# Nanobody design against a DUF3888 domain-containing protein

The target was a DUF3888 domain-containing protein from Bacillaceae.

Target sequence: MKMGKKDVIEEKLLRFAAPNLYQKMVDVFSSYNIHSYDIYATVVKQEKGYDLTLRFSQSFSQSVTAFVSFEQAKNPDEEVTSFLKETAEKCKNQLISDYYKMIKL

Starting nanobody, numbered sequentially along the chain: QVQLVETGGGLVQPGGSLRLSCTASGYMFSMYGFNWVRQAPGKGLEWLSGIGGSGGGIYYVDSVKGRFTISRDNAKNTLYLQMNSLQPDDTAVYFCARSTSLLGNIADFDYWGQGTQVTVSS

Every structure and outcome here reflects a computed view of the interface, not a laboratory measurement.

## The target strand from S63 to F67

Design 1, M31→K/S54→M, seemingly had lower predicted affinity than the starting nanobody, which remained the parent (the best design so far). Binder M31 had rested against target A66, E79, V80 and F83 and shared a backbone hydrogen bond with target F67, on which binder S54 packed. The variant could not be placed reliably. A charge in that largely nonpolar site may have been costly, though either swap could have been responsible.

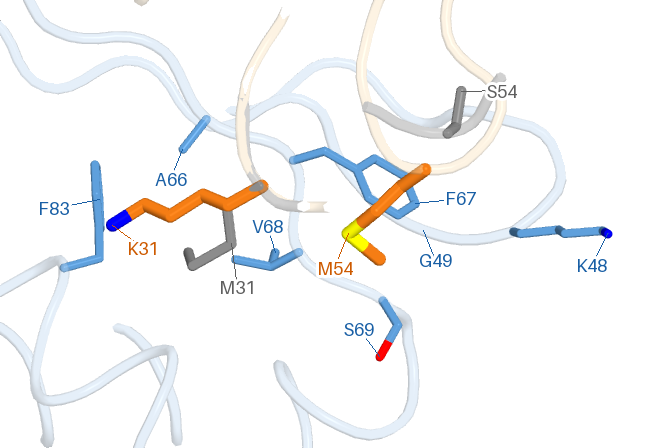
M31→K/S54→M laid onto the parent's pose near target A66, F67 and F83, with old side chains gray, new ones orange and target residues blue. Here and below, any dashes link polar atoms that lie close in one sampled model; only those that persist from model to model count as bonds in the text.

For design 2, S54→I/Y59→V, the predicted strength of binding shrank. In the parent, binder S54 lay against target F67, while binder Y59 only grazed target G4. No dependable pose emerged to show whether the branched replacements crowded the target or disturbed CDR2.

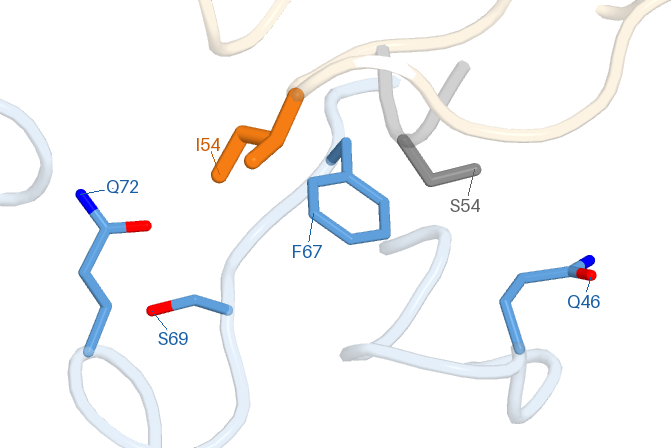
S54→I beside target F67, S69 and Q72.

In design 3, Y32→F/T100→N/L102→T likely made the nanobody a tighter binder, by prediction, and it became the parent. Binder F32 still packed on target F83 but, lacking a hydroxyl, lost the hydrogen bond to target E86. Binder N100 kept threonine's backbone pairing with target T65 and added hydrogen bonds to target K90 and the backbone of target S63. Binder position 102 made no lasting contact either way.

Elsewhere, binder S101 gained hydrogen bonds to target S63 and T65, while binder S30 lost its bond to target E79. The richer polar network along the strand plausibly outweighed the losses.

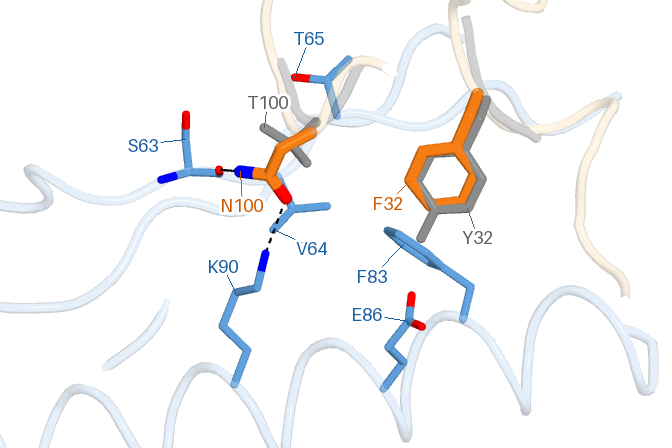
Y32→F/T100→N with target S63, T65, F83, E86 and K90.

In design 4, M31→D/S101→R left the nanobody a far weaker predicted binder, with no credible placement on the target. Aspartate put a short, charged side chain where binder M31 had met target V80 and F83. Arginine replaced the small binder S101, which had packed on target V64 and bonded to the residues on either side. Both charge burial and crowding were plausible causes.

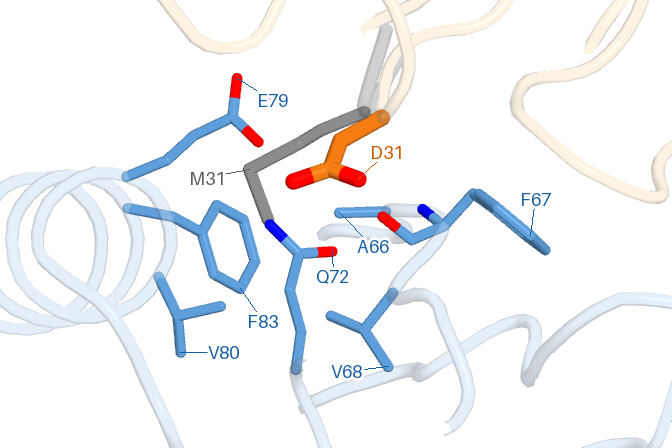
M31→D laid onto the parent's pose among target A66, E79, V80 and F83.

In design 5, M31→I/G53→T/N100→E, the binder's modelled hold on the target was much weaker. Binder M31 and N100 had both paired with the target strand through their backbones, and binder G53 had brushed target F67. The new pose was too uncertain to interpret. Glutamate might in principle pair with target K90, but any such attraction did not rescue this combination.

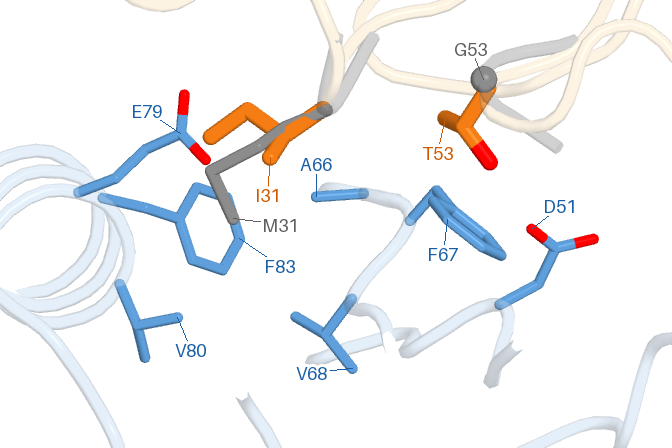
M31→I/G53→T overlaid on the parent's pose near target D51, F67 and F83.

## The target helix from E79 to K90

Applied to the parent in design 6, S30→I/F32→W was predicted to be highly detrimental to binding. Binder S30 had lightly touched target F67 and E79, and binder F32 had leaned on target F83. No trustworthy complex was obtained. Tryptophan may have been too bulky, and isoleucine offered no polar partner for the target's acidic E79.

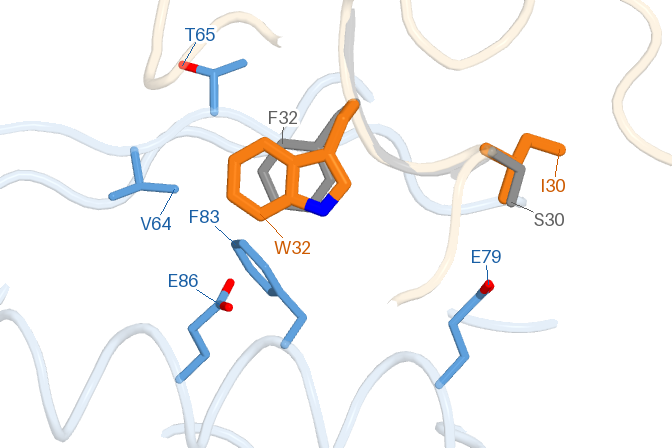
S30→I/F32→W laid onto the parent's pose beside target T65, E79 and F83.

Design 7, G53→Q/R98→P, seemingly had far lower computed affinity than the parent, and its position on the target was unresolved. Binder R98 had formed a salt bridge with target E86, which proline cannot make. Proline could also have distorted the base of CDR3, while glutamine added bulk where binder G53 had skimmed target F67.

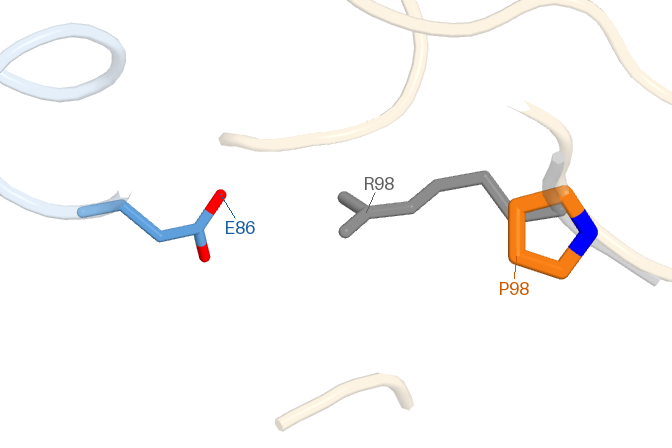
R98→P overlaid on the parent's pose next to target E86.

For design 8, M31→I/G53→A/N100→T, the expected strength of binding shrank sharply. The swaps altered the binder's packing residue at 31, added a methyl group near target F67, and restored the threonine that had earlier lacked bonds to target S63 and K90. Without a reliable pose, the contacts could not explain the loss.

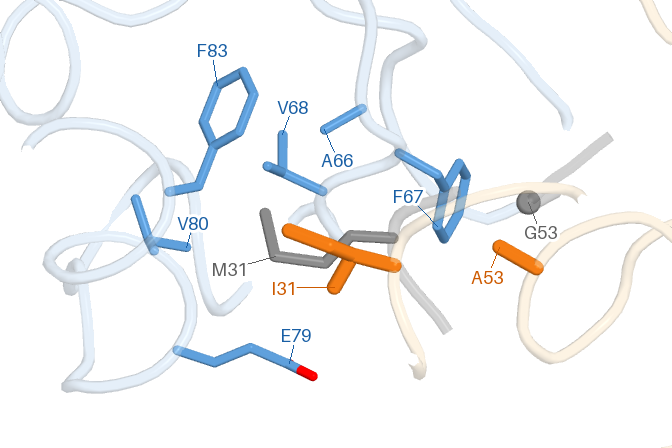
M31→I/G53→A with target A66, F67, V80 and F83.

In design 9, M28→A/M31→L left the nanobody a weaker binder in the prediction. Binder A28 still met target F83 but no longer reached target S82. Binder L31 kept the backbone bond to target F67 and the packing on target E79 and F83, yet lost target A66 and V80, suggesting that leucine filled the site less well than the longer, unbranched methionine. Binder S30 regained its bond to target E79, but binder S101 lost its bond to target T65, and binder D110 approached the similarly charged target E86.

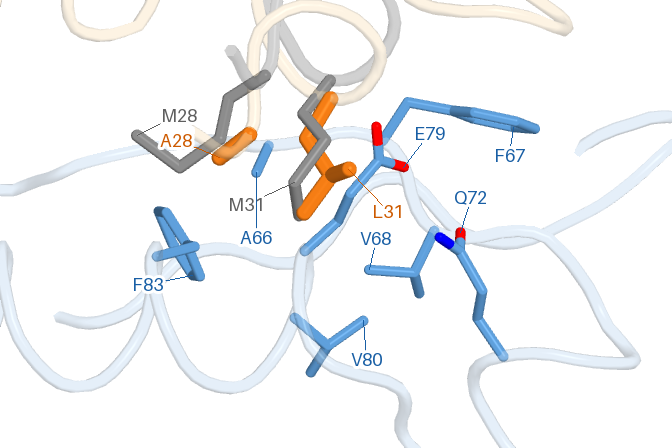
M28→A/M31→L near target A66, E79, V80 and F83.

## The rim and center of the interface

In design 10, Y27→S/G52→K gave the binder a far stronger predicted hold on the target, and both swaps were carried forward. Binder Y27 had packed on target S82, which serine only grazed. Binder K52 just reached target D51, where glycine had made no steady contact. Binder S30 recovered its hydrogen bond to target E79, and binder D110 moved close to target E86.

These modest changes did not explain so large a gain. Attraction between lysine and aspartate, or an easier fit for CDR1 without the tyrosine, may have contributed.

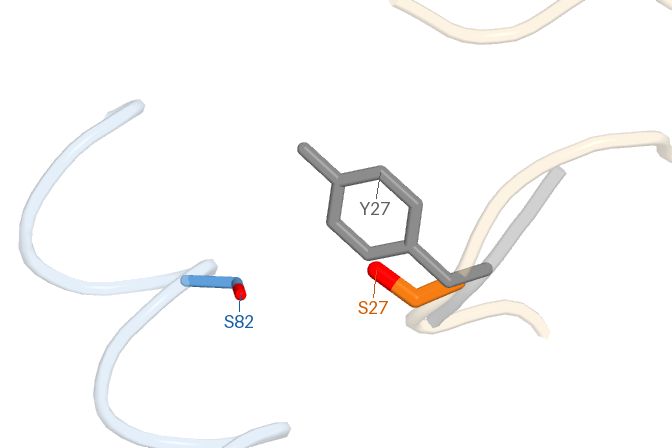
Y27→S beside target S82.

In design 11, M31→F/G57→S, the computed hold was weaker than the new parent's. Binder F31 retained all of methionine's partners and added target V68, while binder position 57 stayed out of steady contact. Binder S30, however, lost its hydrogen bond to target E79. The rigid ring may have shifted CDR1, so touching more residues need not have meant a better fit.

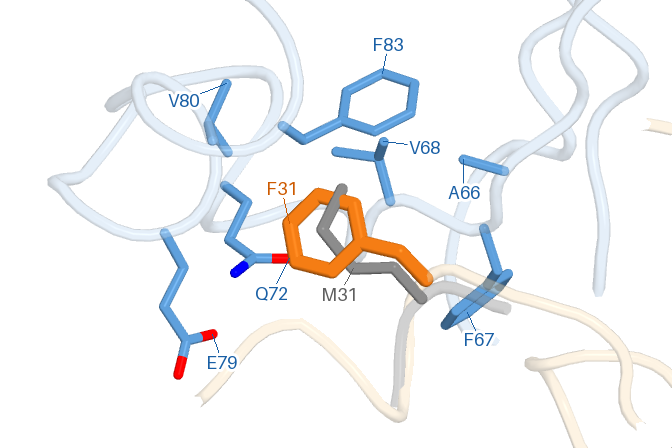
M31→F among target A66, V68, E79, V80 and F83.

Applied in design 12, R98→E/S101→G/Y111→F was predicted to be very harmful to binding. The charge reversal at binder 98 removed the salt bridge to target E86, and glutamate did not engage target K90 instead. Binder G101 merely brushed target T65, giving up serine's hydrogen bonds and its packing on target V64. Binder F111 lost tyrosine's faint contact with target E86, and binder N100 let go of target S63 and K90. CDR3 appeared to have lost much of its grip, which new packing of binder F32 on target A66 did not offset.

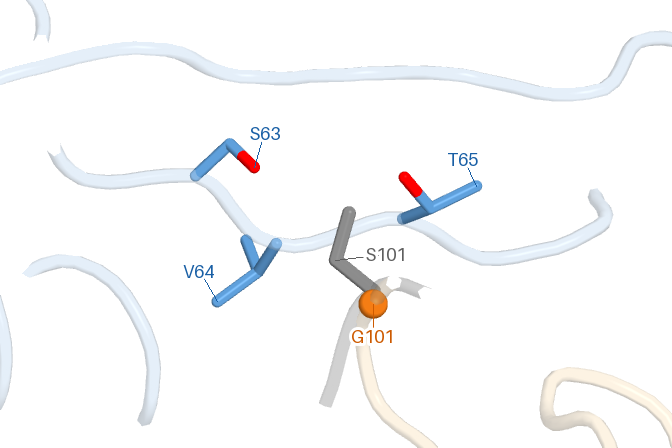
S101→G against target S63, V64 and T65.

Design 13, M28→L/M31→I, seemingly had much lower predicted affinity than the parent. Binder L28 stayed on target F83 but traded target S82 for E79. Binder I31 kept methionine's contacts except for target V80. Branched side chains may have followed the helix surface less well than flexible methionines, although the drop was larger than the contacts suggested.

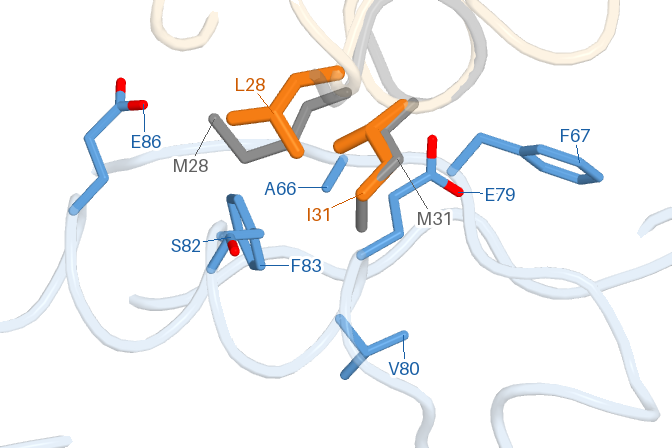
M28→L/M31→I with target E79, V80, S82 and F83.

For design 14, M31→I/K52→S/N100→T, the modelled strength of binding fell steeply. Binder I31 again missed target V80, and binder S52 did not reach target D51. Binder T100 held on to target T65 and K90 but lost the backbone of target S63. Next door, binder S101 lost target S63 and V64 while gaining a backbone hydrogen bond to target T65. Small losses in all three loops may have added up.

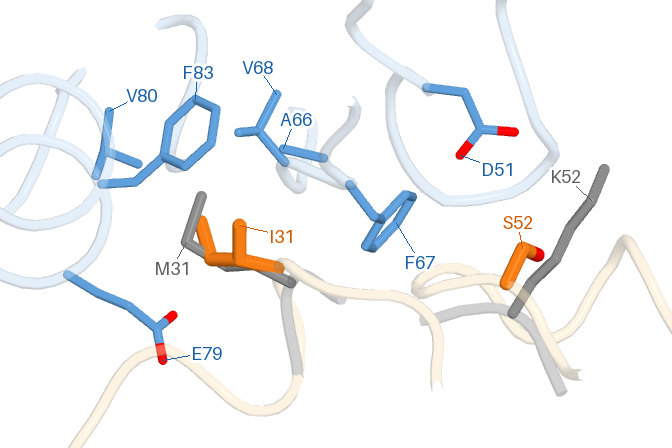
M31→I/K52→S near target D51, F67, V80 and F83.

## CDR1 and CDR2 around target F67 and E79

In design 15, F32→I/S54→R/Y111→F likely made the nanobody a looser binder, as modelled. Binder I32 kept target F83 and added target A66, binder R54 packed on target F67 as serine had, and binder F111 still grazed target E86. CDR1 adjusted: its S27 bonded to target S82, its S30 gained a backbone bond to target E79, and its M28 moved from target S82 to E86. These contacts offered no clear reason for the decline.

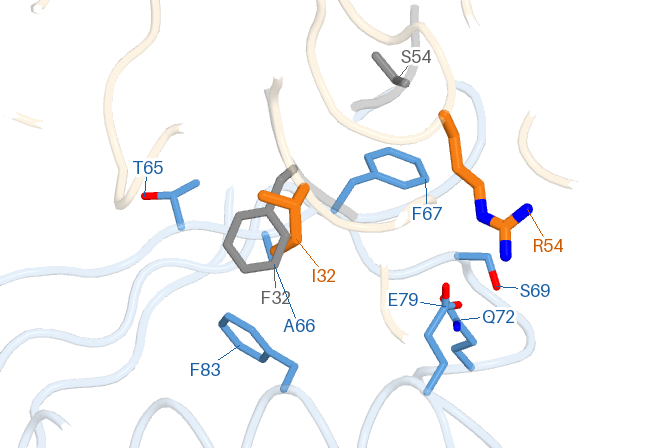
F32→I/S54→R beside target A66, F67 and F83.

In design 16, G53→M/S54→I left the nanobody a weaker predicted binder. Both new side chains packed on target F67, which glycine had only skimmed, and binder F32 picked up target A66. However, binder S30, M31 and S101 lost their contacts with target E79, V80 and V64, respectively. Extra bulk in CDR2 may have nudged the other loops out of place.

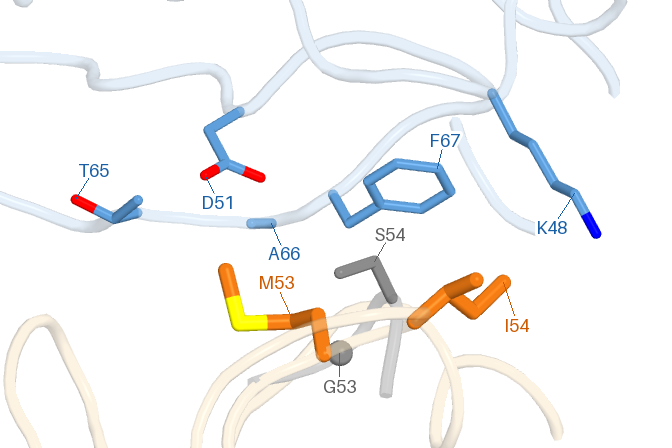
G53→M/S54→I near target K48, D51 and F67.

In design 17, S30→R/F32→K, the binder's predicted hold was stronger, and this variant became the parent. Binder R30 replaced serine's hydrogen bond to target E79 with a salt bridge. Binder K32 gave up the ring's packing on target F83 and hydrogen-bonded to the backbone of target T65. Binder S101 lost target V64 and exchanged its bond to target T65 for a backbone one. Long, positive side chains plausibly suited the target's carboxylate and backbone carbonyls, though neither swap was tried alone.

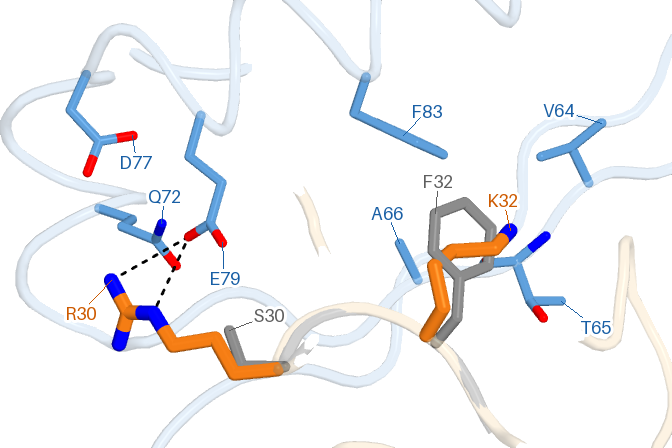
S30→R/F32→K with target T65, E79 and F83.

Applied to that parent in design 18, M31→Y/R98→K was predicted to be strongly detrimental, and no convincing pose was found. Tyrosine may have been too large and polar for the site that binder M31 had filled beside target V80. Lysine kept the charge of binder R98, but perhaps lacked the reach and geometry for its salt bridge with target E86.

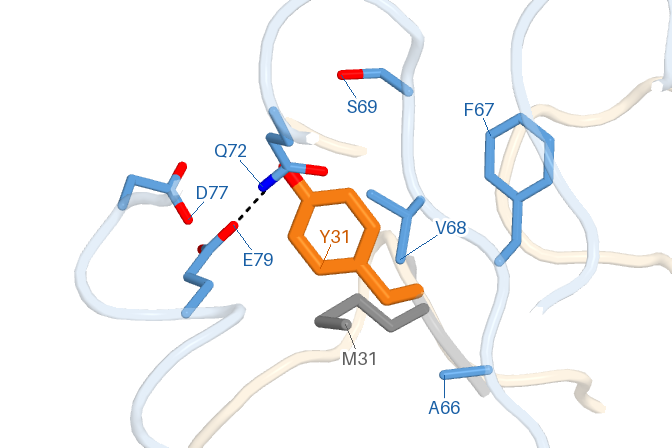
M31→Y near target A66, F67, V68 and E79.

## The whole interface

The best overall was design 17, predicted to bind far better than the start. It carried Y27→S/S30→R/Y32→K/G52→K/T100→N/L102→T.

Final sequence: QVQLVETGGGLVQPGGSLRLSCTASGSMFRMKGFNWVRQAPGKGLEWLSGIKGSGGGIYYVDSVKGRFTISRDNAKNTLYLQMNSLQPDDTAVYFCARSNSTLGNIADFDYWGQGTQVTVSS

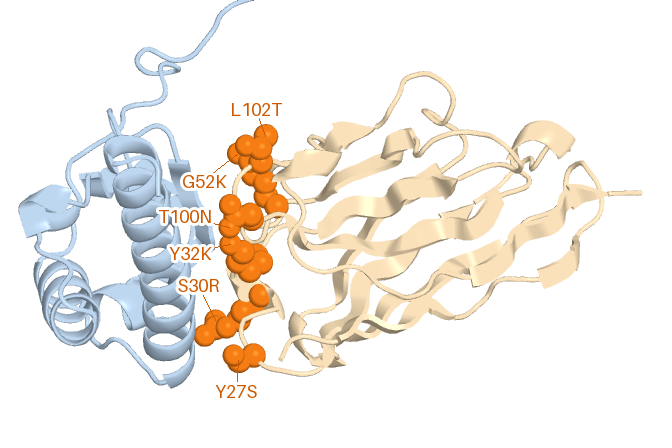
The final complex, with the target pale blue, the binder pale orange and side chains that differ from the start as orange spheres.

Every design combined swaps, so preferences at single positions remain inferences. The predictions favored a flexible, unbranched, nonpolar side chain at binder 31, where methionine lay between target A66 on the strand and target V80 and F83 on the helix. Binder M28 extended that packing along the helix.

Around this core they favored complementary charges, with binder R30, R98 and D110 paired with target E79, E86 and K90, respectively. Along the strand they favored hydrogen bonding, from binder K32 to target T65 and from the compact binder N100 and S101 to target S63 and T65. At the rim, a small binder residue at 27 together with lysine at 52 was strongly favored.

The predictions disfavored designs that put charged, branched or aromatic residues at binder 31, enlarged binder G53 or S54, or replaced binder R98, N100 or S101.